Scientist: The target is an HPr family phosphocarrier from Bacillota: MIVRELEVLNELGFHSRVACRITRSAGEFQSSVHVKKNGQSFDLKNVTGVMMANAKHGDVVTVEIEGPDEEAAAAAMEKLFAEKFGER

The starting minibinder is: SSSSEKNFTKILNKIFIEIEEELGDELEDNAQFTALVLALSGVKKINPEDYVDSEEELEKFLKGQEVAQKAIELNGGNRLKITASQVIALIRQ

Predicted structure:
Amino acid sequence: MIVRELEVLNELGFHSRVACRITRSAGEFQSSVHVKKNGQSFDLKNVTGVMMANAKHGDVVTVEIEGPDEEAAAAAMEKLFAEKFGER
Amino acid sequence: SSSSEKNFTKILNKIFIEIEEELGDELEDNAQFTALVLALSGVKKINPEDYVDSEEELEKFLKGQEVAQKAIELNGGNRLKITASQVIALIRQ
């Protein structure tokens, strides 16, 4: 299992369009990908799950990745967050 | 969570991703798309205040709920029959 603390850098945070982009990227991997927030776990392979995490600009979220391709999945999540999900 | 719930979630995610990819910047108002996603996913007890910061956004949120309802009605209440093309057409009206 890989654990990363990733900052939400885009201005609008985890809104519905970003949720689609996160879900598309996470869906490319066999590994599970979850955000932990306030004792709850949110599946990043589910658009509604990403939206319910409701992370805001400036939030640091804990991303847990576990599976056969977890190193590639973690690298993809790190890159996606660093690139602001392709937004401002 | 059963296999049918996983299949339903997978079908809906594909539709949402397809809509976002096709419309792109045409979805500039995220409040409408957010409401649409929540409504089609069957999320209950939605408080619009959690997703909108203005009366203008609230109006667009309510429009997204209306698009979802129309898409469900077009398919006789069967959300599994909804297509991205149907939803895109409703958004563009």

Colleague: All structures and binding effects here are computed, not measured, and may be mistaken.

Scientist: What does L27R do, in the binder's loop between helices 1 and 2?

Colleague: The predicted effect is negative. Leucine rests against target R17, while arginine finds no lasting partner, and binder G24 loses its backbone hydrogen bond to R17. Like charges may be repelling each other.

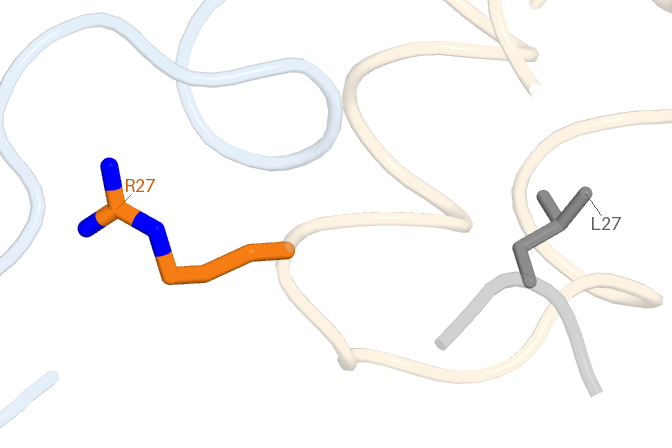
L27R, with the old binder overlaid on the new pose, the old side chain gray and the new orange; target residues, blue in these close-ups, are too distant to appear. Here and below, any dashes link polar atoms that lie close in one sampled model; some don't hold up in repeat predictions, and the text doesn't count them.

Scientist: And E20M/N30Q, one in each of those helices?

Colleague: Predicted binding is weaker. Methionine still touches target R17 and C20 but cannot make glutamate's salt bridges to R17 and R21. Glutamine keeps the hydrogen bond to target H15, while binder T34 loses its bond to target S16. The missing charge is a plausible cause, though neither substitution is isolated.

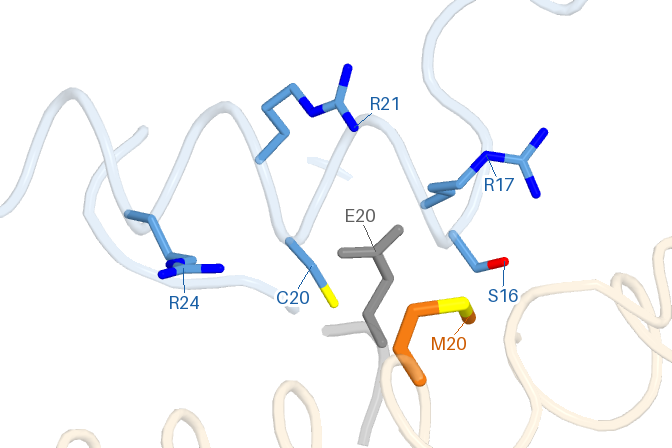
E20M with target S16, R17, C20, R21 and R24.

Scientist: What about N13E/E20Y, both in helix 1?

Colleague: That is expected to hurt badly. E13 keeps asparagine's hydrogen bond to the backbone of target V47 but loses the one to K45. Tyrosine gives up position 20's salt bridges, and binder D25 loses its bridge to target R17. Either substitution could be responsible.

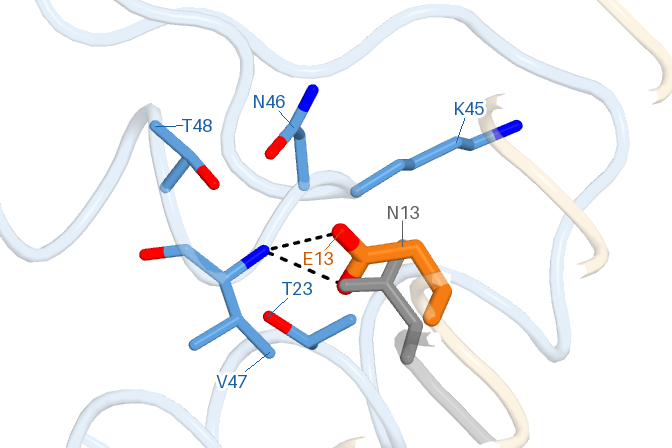
N13E with target K45, N46, V47 and T48.

Scientist: How does L27F fare in the loop?

Colleague: It is computed to be unfavorable. The ring only grazes target R17, and binder G24 again loses its hydrogen bond there. Since phenylalanine is uncharged, leucine's shape probably matters.

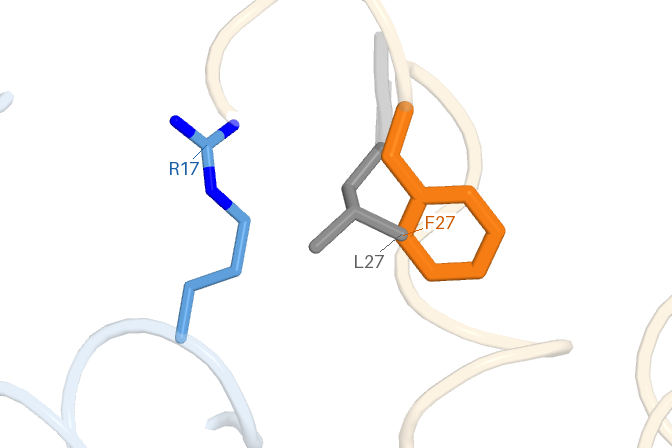
L27F with target R17.

Scientist: What happens with F33T, in helix 2?

Colleague: Predicted binding is far weaker. Phenylalanine covers target S16, R17 and C20, whereas threonine reaches only S16. The links from binder E20 to target R21 and binder T34 to target S16 also go, suggesting that the ring both fills space and steadies its polar neighbors.

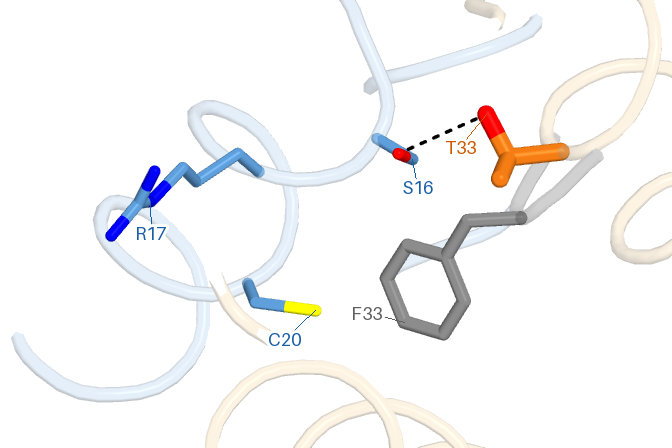
F33T with target S16, R17 and C20.

Scientist: And E28D, in the loop?

Colleague: The predicted effect is positive, and E28D joins the baseline. Neither acid has a persistent contact with the target, so the interface offers no explanation. The shorter side chain might suit the loop's conformation.

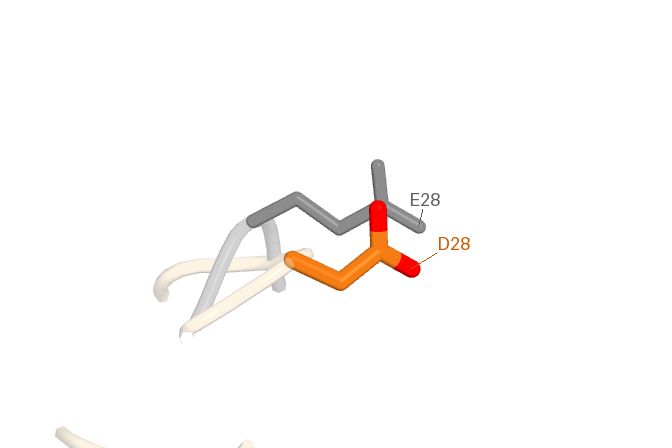
E28D, with no target residue near enough to draw.

Scientist: What comes of F16M/L27F, in helix 1 and the loop?

Colleague: The pair is predicted to be very damaging. Binder F16 lies against target V47, but methionine leaves it and merely brushes target C20. F27 trades leucine's packing for a backbone hydrogen bond to target R17. In helix 2, the hydrogen bonds from N30 to target H15 and T34 to target S16 disappear. L27F was already unfavorable alone, so F16M's share is unclear.

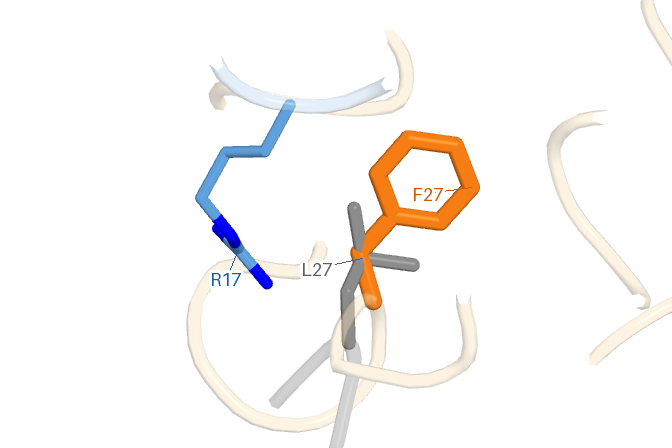
L27F with target R17.

Scientist: How about E21D, in helix 1?

Colleague: It is expected to hurt. Aspartate preserves the salt bridge to target R24 but loses glutamate's packing against it. The longer side chain appears to offer something beyond charge.

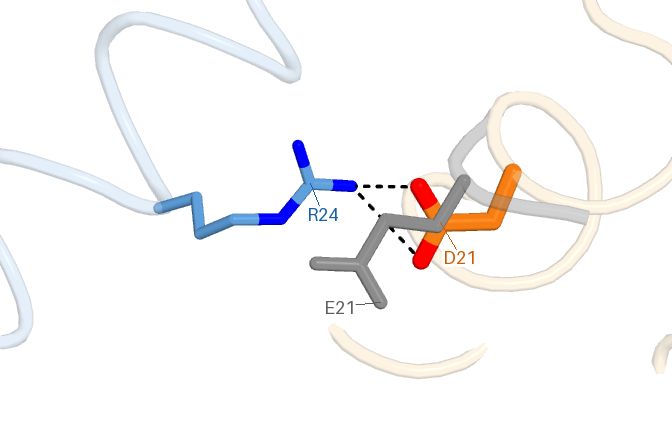
E21D with target R24.

Scientist: And I17Q/N30H, across the two helices?

Colleague: The predicted effect is negative. Isoleucine nestles against target C20, T23 and R24, while polar glutamine retains only R24. Histidine keeps the hydrogen bond to target H15 and touches target L12, but both it and binder T34 lose their bonds to target S16. Lost nonpolar cover may matter, though the substitutions cannot be separated.

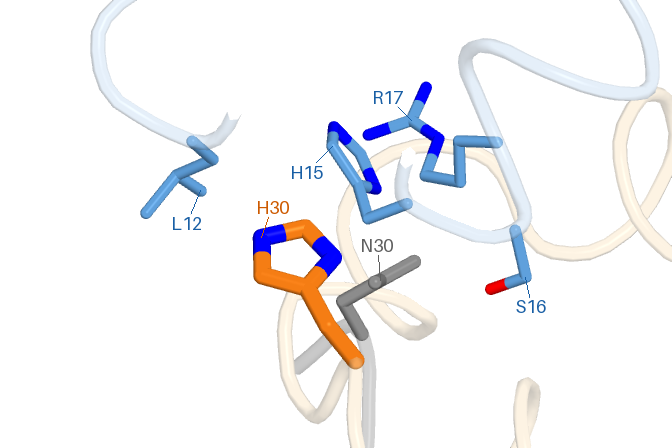
N30H with target L12, H15, S16 and R17.

Scientist: What does A35K do in helix 2?

Colleague: It is predicted to be tolerated, with no clear change, so the baseline stays. Neither alanine nor lysine engages the target, which probably explains the indifference.

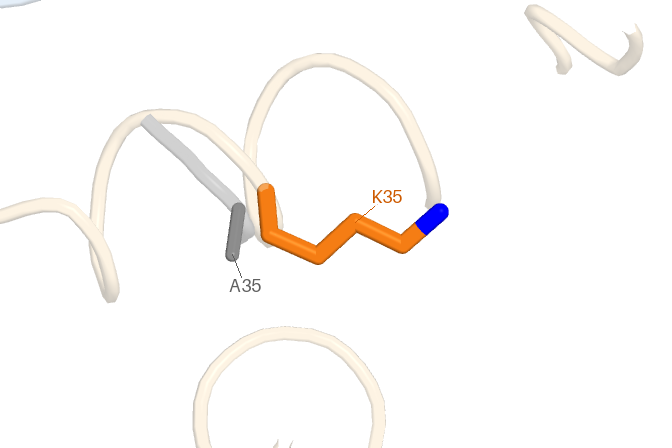
A35K, with no target residue within drawing range.

Scientist: What about L27F alone, now that the baseline carries D28?

Colleague: Predicted binding is much weaker. Phenylalanine has no stable hold on target R17, and binder T34 loses its bond to target S16. This substitution could therefore account for the F16M/L27F result by itself.

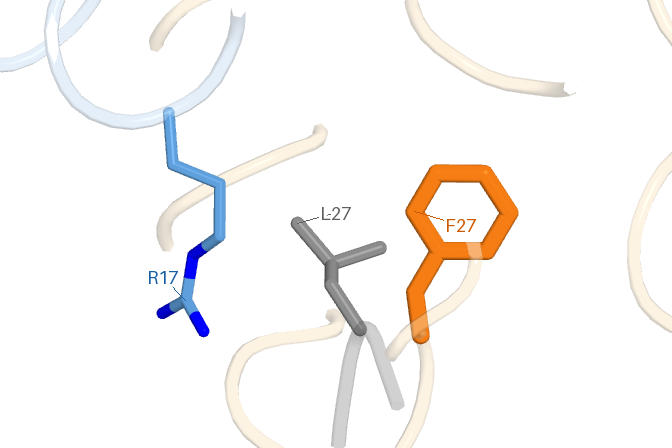
L27F with target R17.

Scientist: And T9I/A39Q, in helices 1 and 2?

Colleague: Together they are computed to be unfavorable. Isoleucine touches target N46 as threonine does, and position 39 stays out of contact. The contacts leave the drop unexplained.

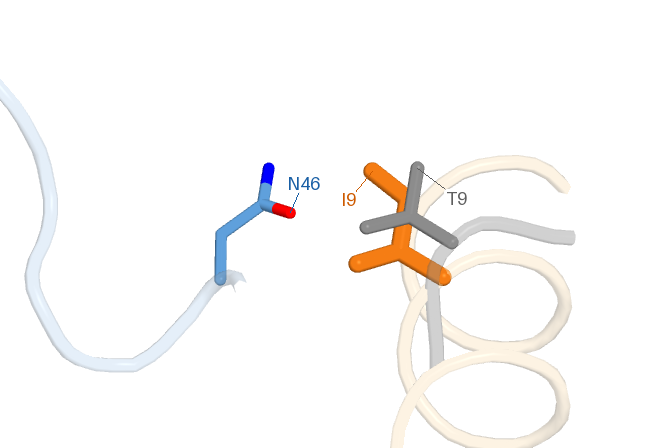
T9I with target N46.

Scientist: How does A35K/L38Y fare in helix 2?

Colleague: It is predicted to be advantageous, and both substitutions enter the baseline. Leucine meets only target M51, while tyrosine spreads across T48, M51 and M52; aromatic rings sit well against methionine. K35 remains clear of the target and was neutral alone, so L38Y is the likely source of the gain.

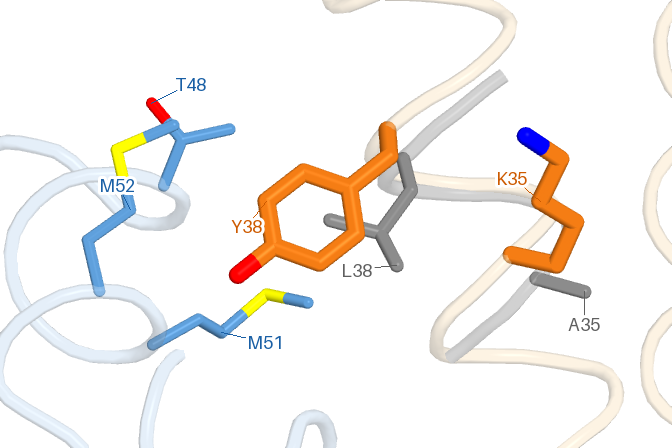
L38Y and A35K with target T48, M51 and M52.

Scientist: What about T9I/K10R, early in helix 1?

Colleague: Predicted binding is essentially unchanged, and the baseline stands. Isoleucine firms up what is now a faint touch on target N46, while neither residue at position 10 engages the target. This hints that A39Q caused the earlier drop, although the baseline differs.

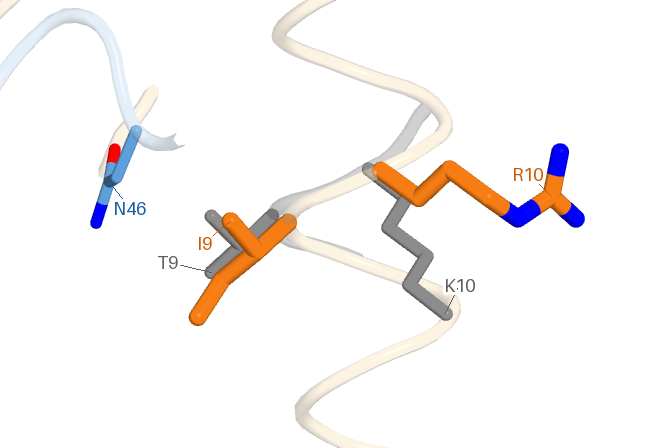
T9I and K10R with target N46.

Scientist: And L12S/T34V, in helices 1 and 2?

Colleague: The predicted effect is strongly negative. Valine keeps threonine's contact with target M51 but lacks the hydroxyl that bonds to target S16. Binder position 12 makes no lasting target contact either way, though serine might weaken the binder's own fold. Either could contribute.

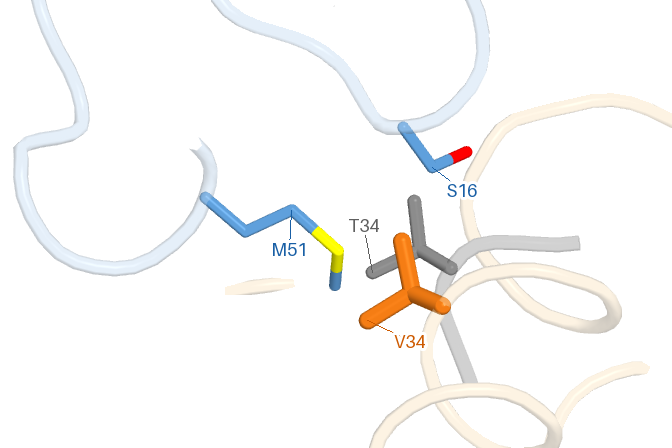
T34V with target S16 and M51.

Scientist: What happens with D25N/N30S, in the loop and helix 2?

Colleague: The computed effect is neutral, and neither is kept. N25 replaces the salt bridge to target R17 with a hydrogen bond, and S30 gives up asparagine's bonds to target H15 and S16. Those interactions appear less important than they look, unless the substitutions offset each other.

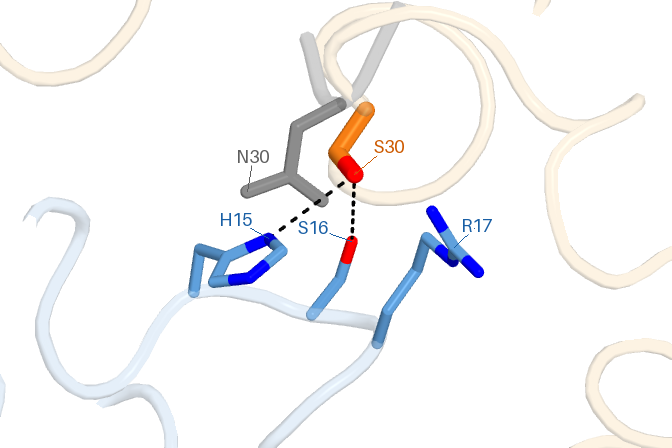
N30S with target H15, S16 and R17.

Scientist: Which design is best overall?

Colleague: E28D/A35K/L38Y, which has stronger predicted binding than the start and a confidently modelled interface: SSSSEKNFTKILNKIFIEIEEELGDELDDNAQFTKLVYALSGVKKINPEDYVDSEEELEKFLKGQEVAQKAIELNGGNRLKITASQVIALIRQ

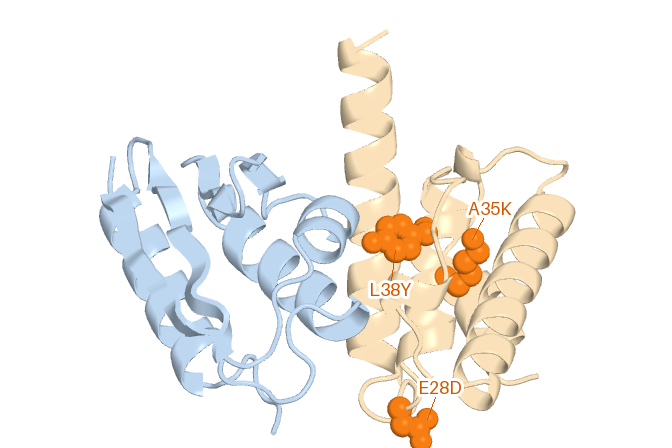
The final complex, with the target pale blue, the binder pale orange and the side chains that differ from the start as orange spheres.

Scientist: So what does this target want from a binder?

Colleague: The predictions favor well-fitted nonpolar side chains alongside acids facing the target's arginines. The clearest preferences are a large ring at binder position 33 over target S16 and C20, leucine at 27 against target R17, and glutamate at 21 beside target R24. Tyrosine at 38 suits target T48, M51 and M52, and aspartate is preferred at 28 for reasons the contacts don't reveal.

Paired substitutions give less certain support for an acid at binder position 20 between target R17 and R21, isoleucine at 17 against target C20 and T23, a hydroxyl at 34 for target S16, and asparagine at 13 along the backbone of target K45 and V47. Binder F16 also covers V47, but its importance is unresolved, while positions 25, 30 and 35 allow some variation.

The predictions argue against arginine or phenylalanine at binder position 27, shrinking 33 to threonine, shortening the acid at 21 and, more tentatively, removing the charge at 20 or the hydroxyl at 34.